# A minibinder for the helices and tail of a BldC family regulator

The surface covered by this binder had two parts: a helical patch with exposed aromatic and aliphatic side chains, and the extended tail at the target's C-terminus. The target was a BldC family transcriptional regulator from Streptosporangiaceae, and the binder was a 91-residue miniprotein. Nothing here rests on binding measurements, and every structure and effect is a prediction.

Target sequence: MTDHPAEPELGTEPVYTTAEVARMFRVDPKTVARWAAVGAIASIRTPGGQRRFKQSVVLHLMGTGNVAVAP

Starting binder: SIKMAIVEVVFEAPKEEKGSVNGRMMDFIAELPKVEKLGIEYKAVLKRKPEGDRVKITIKVEVKSKEAEEFKKVIEEDEKAGAADSITIKN

Predicted structure:
């Protein structure tokens, strides 16, 4: 799991729901949806239109150290 | 003759509130597109200070010196982005 980046991660990388990300960041799910809508956090959509967030994206934003913030 | 300034935006809280600090940081990041729309070019680096009882996140935003006060004003007036614990222009 932790070292599985080569495949496009179609079914190998865990994803979080909007509600799960909201709990991790201590905000309402609507706030996470807004972040995704403006591109502050990368997301993908299921065929049914539900947002999903790759574990690597979420943990990167919650990690330690320096992170460049792109415009 | 282009001089740059650093605007430091700080978020901090006790360690047990790490989630909410990250949320406030993300709210700030989510408001940065407003700055781009005003034509203010910036480079930003997020720094996290590892420590025991407290979490501290500093976002260092490099802008042209002549635009630093405008950048700070825009951020302070934005309710979500202005929730930082401090916003300071450094030379």
């Amino acid at each position: 799991m932790t070292d599985h980046p080569a495949e496009p991660e179609l079914g190998t990388e865990p994803v979080y729901t909007t509600a799960e990300v909201a709990r991790m960041f201590r905000v309402d799910p609507k706030t996470v949806a807004r972040w995704a809508a403006v591109g502050a956090i990368a997301s993908i959509r299921t065929p049914g239109g539900q947002r999903r967030f790759k574990q690597s994206v979420v943990l990167h934003l919650m990690g330690t150290g320096n992170v460049a913030v792109a415009p | 003759s282009i001089k740059m300034a650093i605007v430091e935006v700080v978020f901090e809280a006790p360690k047990e509130e790490k989630g909410s600090v990250n949320g406030r940081m993300m709210d700030f990041i989510a408001e940065l597109p407003k700055v781009e729309k005003l034509g203010i070019e910036y480079k930003a680096v997020l720094k996290r200070k590892p420590e025991g009882d407290r979490v501290k996140i500093t976002i260092k935003v490099e802008v042209k010196s002549k635009e630093a006060e405008e950048f700070k004003k825009v951020i302070e007036e934005d309710e979500k982005a202005g929730a930082a614990d401090s916003i300071t222009i450094k030379n």

In the starting model, the binder's first helix lay across target F25, W35, A40 and L61, with binder D27 and E31 forming salt bridges to target R34. The binder's second strand paired with the tail at V67 and V69. Each trial introduced substitutions into the baseline, the best design up to that point.

## The first helix and its neighbors

Our calculations indicated that G23M strongly disfavored complex formation. Binder G23 had sat in the first helix, just grazing target F25, V27 and W35, and the variant could not be placed reliably on the target. Glycine lets a helix approach a surface closely, so there may have been no room for methionine.

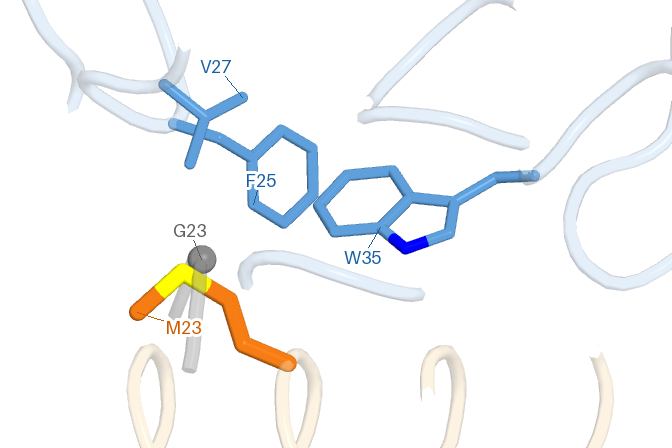
Binder substitution G23M beside target F25, V27 and W35, with the old side chain in gray, the new one in orange and target residues in blue. The close-ups each come from a single predicted structure, whose polar contacts are dashed; the text counts only contacts that most of the models share.

The I29V+A30L+Y42R variant was built from the same baseline and was predicted to be a much weaker binder. Binder I29 had rested against target A40 and V69, A30 against W35, and the loop residue Y42 against P71. No dependable complex emerged. A shorter side chain, a bulkier one and a new charge each could have disturbed these nonpolar contacts, but their effects could not be separated.

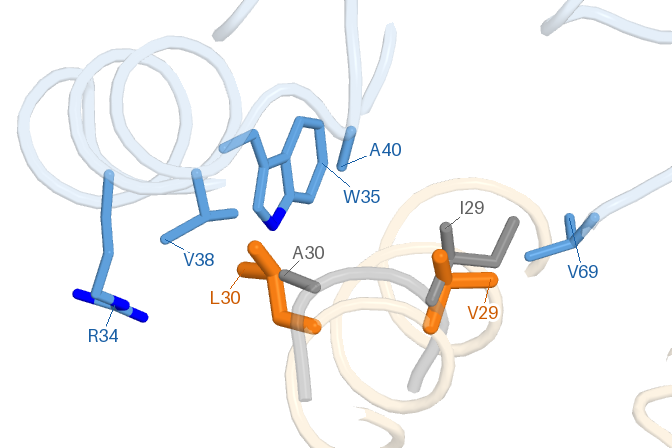
Binder A30L and I29V with target R34, W35, V38, A40 and V69.

For G19R+I29S, the computed verdict was a large setback. Binder G19 had only brushed target M24, F25 and R26, and the variant's position on the target was uncertain. Serine probably made a poor replacement for I29 against A40 and V69, while arginine may have brought unwelcome bulk and charge near target R26.

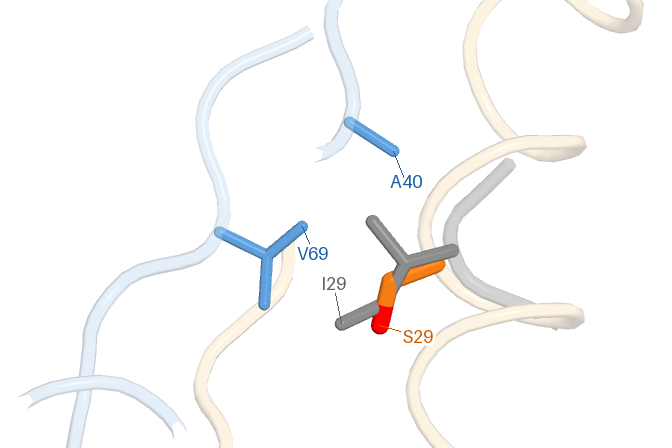
Binder I29S, laid onto the earlier design's pose, with target A40 and V69.

K18L+L32F rendered the binder far less potent in the prediction. Both helix positions had been marginal, with binder K18 skimming target M62 and L32 skimming V69. Those light contacts did not explain why the model no longer settled on a binding mode.

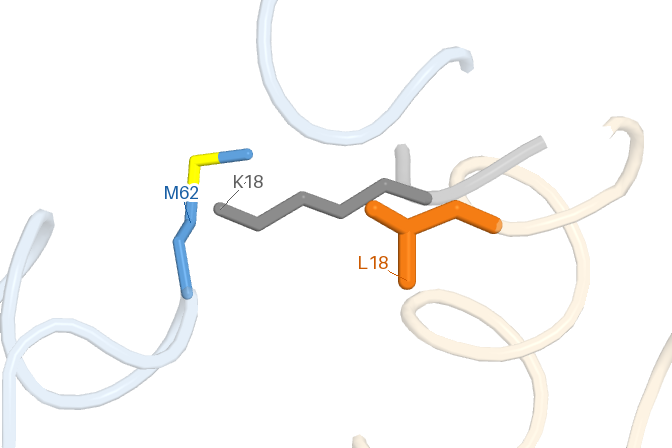
Binder K18L next to target M62.

The calculations for E31D+L32H+R48Y indicated that complex formation was heavily disfavored. Binder E31 had paired with target R34, and L32 had lain at the fringe of V69. On the second strand, binder R48 had hydrogen-bonded to the backbone of target L61 and G63. The variant had no convincing placement. Aspartate's shorter reach or tyrosine's inability to mimic arginine could have contributed, as could histidine in place of leucine.

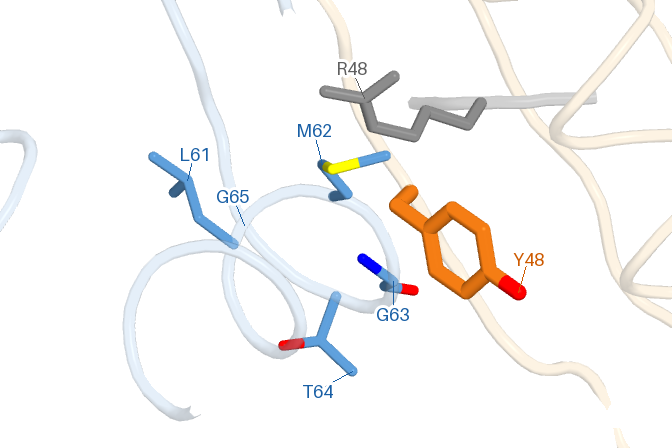
Binder R48Y with target L61, M62, G63, T64 and G65.

Built on the still unchanged baseline, G19N+S20E was expected to be the weaker binder. The two small binder residues had lightly touched target F25 and R26, with G19 also near M24. Glutamate might have seemed a natural partner for R26, but no trustworthy complex appeared to support that pairing. Larger side chains may have crowded this end of the helix.

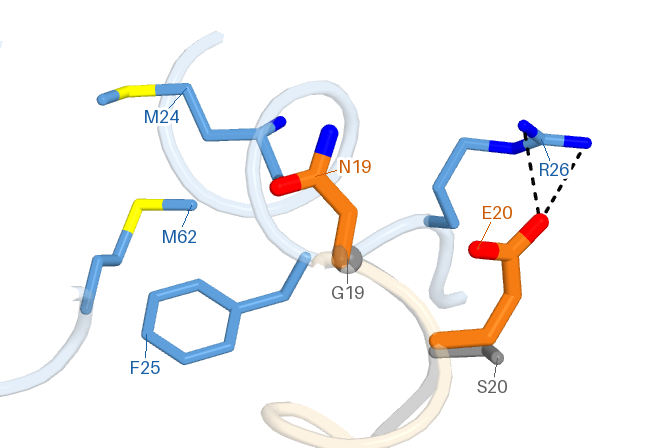
Binder G19N and S20E with target M24, F25, R26 and M62.

## The second strand and the adjoining helix face

The predicted result for R48K+A83R was an improvement, and the variant became the baseline. Binder K48 kept arginine's hydrogen bonds to the backbone of target L61 and G63, added one to M62, and made a main-chain hydrogen bond with G65. Lysine's compact charged tip plausibly suited the carbonyls exposed where the target's helix ended. Binder position 83 had no lasting target contact before or after, which made K48 the likelier cause, although it was not tested alone.

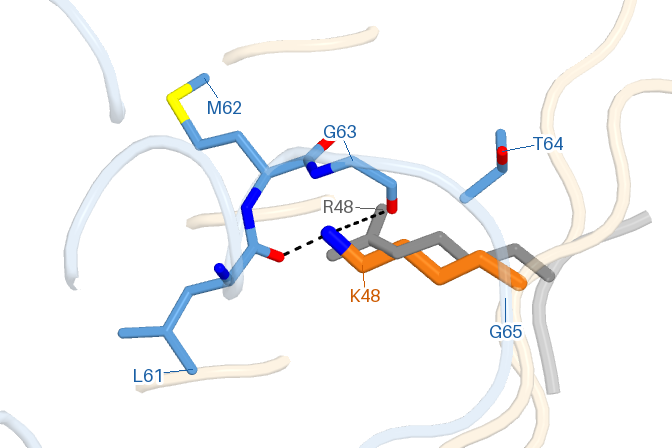
Binder R48K with target L61, M62, G63, T64 and G65.

S20N+M26F+Y42W left the binder much less potent, according to the model. Binder S20 had leaned on target R26 and Y42 on P71, while M26 had nestled among F25, W35, A40 and L61. The variant could not be docked with confidence. Every side chain grew, and a rigid ring may have fitted poorly where flexible methionine had lain, though the blame could not be assigned.

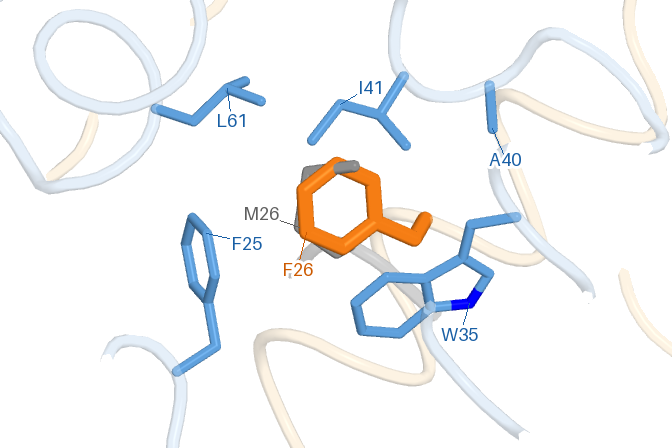
Binder M26F among target F25, W35, A40, I41 and L61.

We calculated that A30L+L32E+A44F sharply disfavored complex formation. Binder A30 had met target W35, L32 had grazed V69, and A44 had both touched V69 and hydrogen-bonded to its backbone. No reliable arrangement remained. Enlarging either alanine could have pushed the partners apart, and glutamate put a charge in a nonpolar setting.

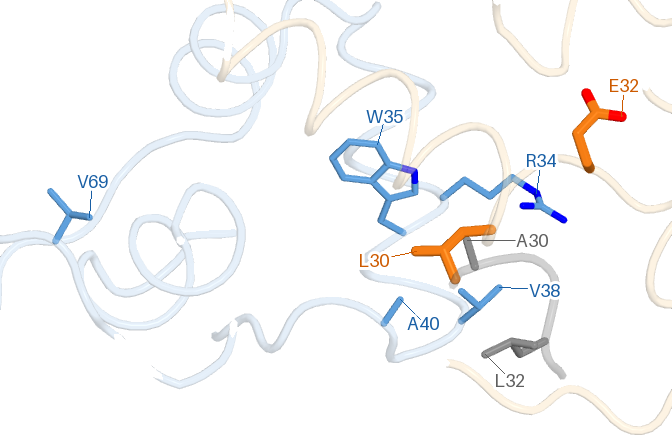
Binder A30L and L32E with target R34, W35, V38, A40 and V69.

The V45H+L46A+P50E variant, made from the baseline, was the stronger binder in the model, and all three strand substitutions were carried forward. Binder H45 gave up valine's contact with target N66 and only brushed V67, A68 and V69. A46 lost leucine's packing against V67 but kept the backbone hydrogen bond. E50 settled against target T64, which proline had hardly reached, and binder K48 gained contact with G63. Removing proline may have let the strand sit better against the tail, but no substitution was isolated.

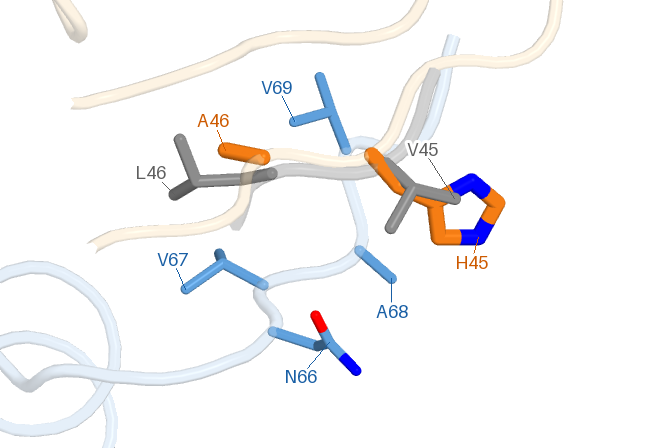
Binder L46A and V45H along target N66, V67, A68 and V69.

## The aromatic patch and nearby R34

For N22A, the prediction came out as an improvement, and the substitution joined the baseline. Binder N22 had by then been touching target F25 and M62, whereas alanine touched only F25. Binder K48 also traded its hydrogen bond to the backbone of target M62 for one to H60. Alanine favors helices and avoids burying a polar amide against an aromatic ring, either of which could account for the gain.

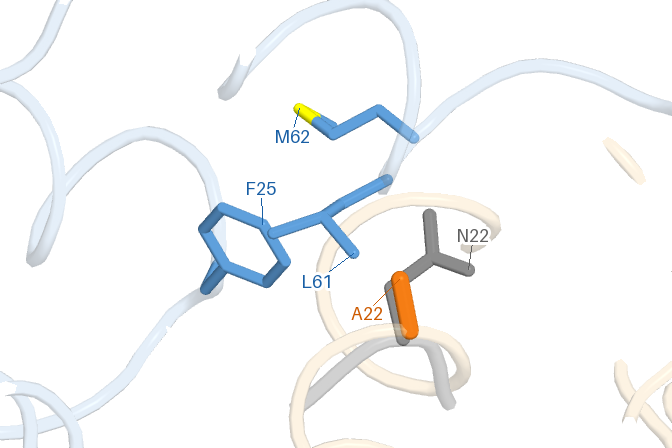
Binder N22A with target F25, L61 and M62.

M26K was predicted to make the binder far less potent. Binder M26 had filled the hollow lined by target F25, W35, A40, I41 and L61, and with lysine there the model found no credible complex. The two side chains are similarly long and flexible, so the likely problem was burying a charge in a hydrophobic pocket.

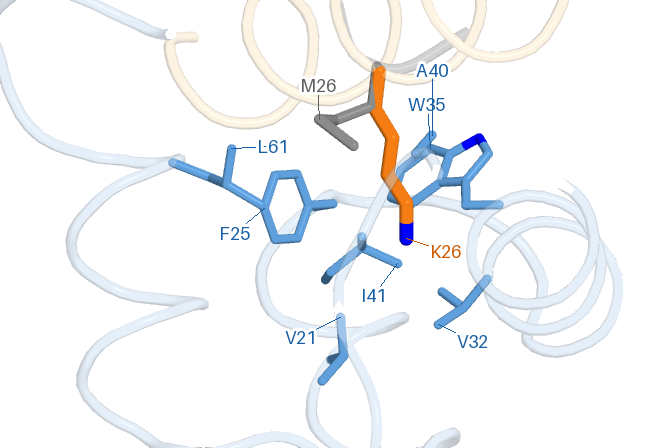
Binder M26K, laid onto the earlier design's pose, with target V21, F25, V32, W35, A40, I41 and L61.

Our calculations showed K80A to be roughly neutral toward complex formation, and it was not adopted. Binder K80, in a loop, had lain against target R34 despite their like charges. Alanine removed that contact, but the salt bridge from binder E31 to R34 also vanished. Relief of repulsion may have been offset by the lost attraction.

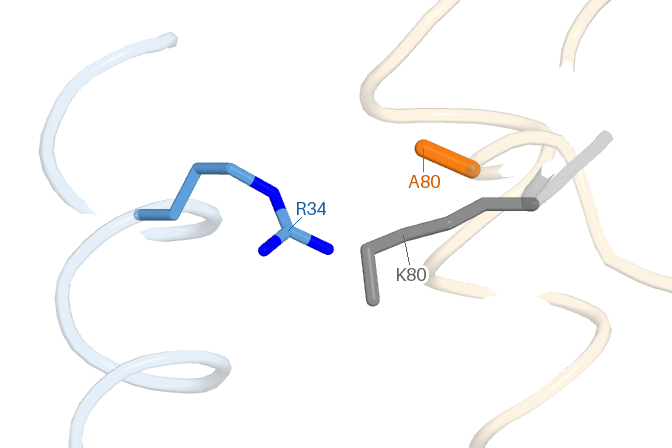
Binder K80A near target R34.

The I29L+K80Y variant came from the same baseline and was computed to bind more weakly. Binder L29 still met target V69 but lost isoleucine's contact with A40, and Y80 made no persistent target contact. Since K80A had changed little, suspicion fell on leucine's different branching, though a cost from tyrosine could not be excluded.

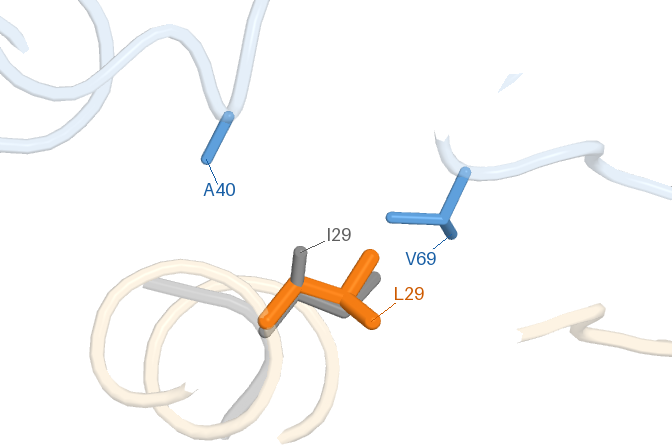
Binder I29L with target A40 and V69.

## The rim of the interface

For S20I+K48L, the modelled outcome was a major setback. Binder S20 had touched target R26, and K48 had hydrogen-bonded to the backbone of H60, L61 and G63 while lying against T64 and V67. The variant lacked a well-defined binding mode. Leucine's side chain cannot donate those hydrogen bonds, a plausible cause, although isoleucine's bulk at position 20 may also have mattered.

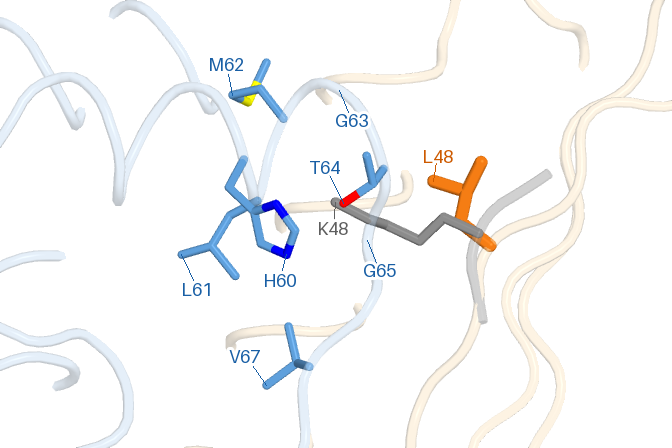
Binder K48L with target H60, L61, M62, G63, T64, G65 and V67.

Y42I left predicted potency about where it was, and the baseline stayed. Binder Y42 had rested on target P71, which isoleucine scarcely reached. That contact at the tip of the tail apparently contributed little.

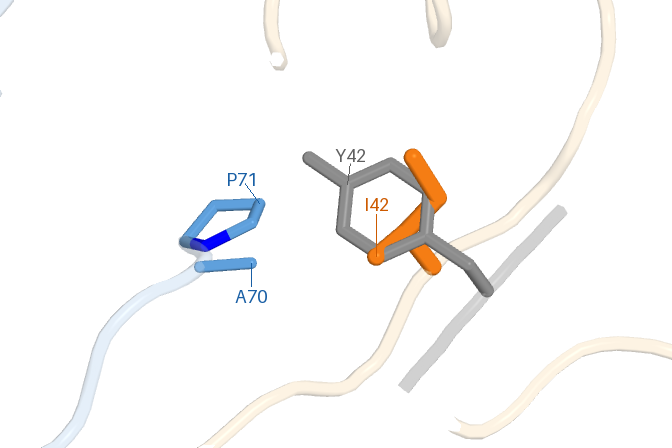
Binder Y42I with target A70 and P71.

## What this surface asks of a binder

The best design carried N22A, V45H, L46A, R48K, P50E and A83R. It was predicted to bind far better than the starting design, with a confidently modelled interface.

Final binder: SIKMAIVEVVFEAPKEEKGSVAGRMMDFIAELPKVEKLGIEYKAHAKKKEEGDRVKITIKVEVKSKEAEEFKKVIEEDEKAGRADSITIKN

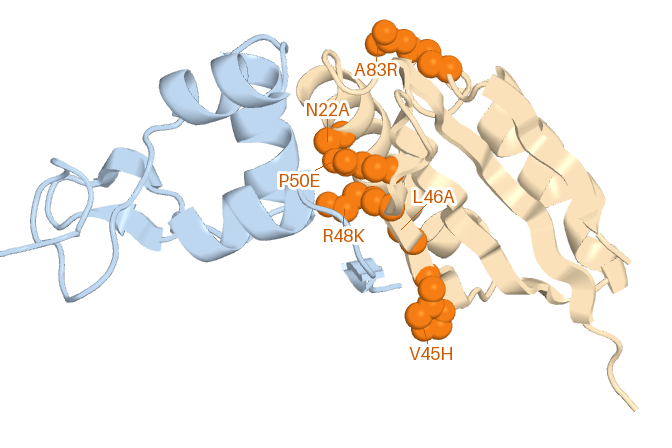
The whole final complex, with the target in pale blue, the binder in pale orange and side chains that differ from the start as orange spheres.

On the helix, the predictions favored a flexible hydrophobic side chain, methionine, at binder position 26 for the pocket around target F25 and W35. They favored small residues beside it, with alanine at 22 and glycine at 23. Isoleucine at 29 spanned target A40 and V69. Acidic D27 and E31 complemented target R34, although neither was tested alone.

Along the tail, the predictions favored backbone pairing with target V67, for which alanine at binder position 46 sufficed. They also favored a positively charged hydrogen-bond donor at 48, with lysine reaching the backbone of target H60, L61 and G63. Binder positions 42 and 80 tolerated isoleucine and alanine, respectively, without predicted gain.

The clearest things to avoid were a charge at binder position 26 and bulk at 23. Variants that enlarged 19, 20, 30 or 44, replaced I29 or L32, or put leucine or tyrosine at 48 also fared worse in the predictions, though always in combination with other substitutions.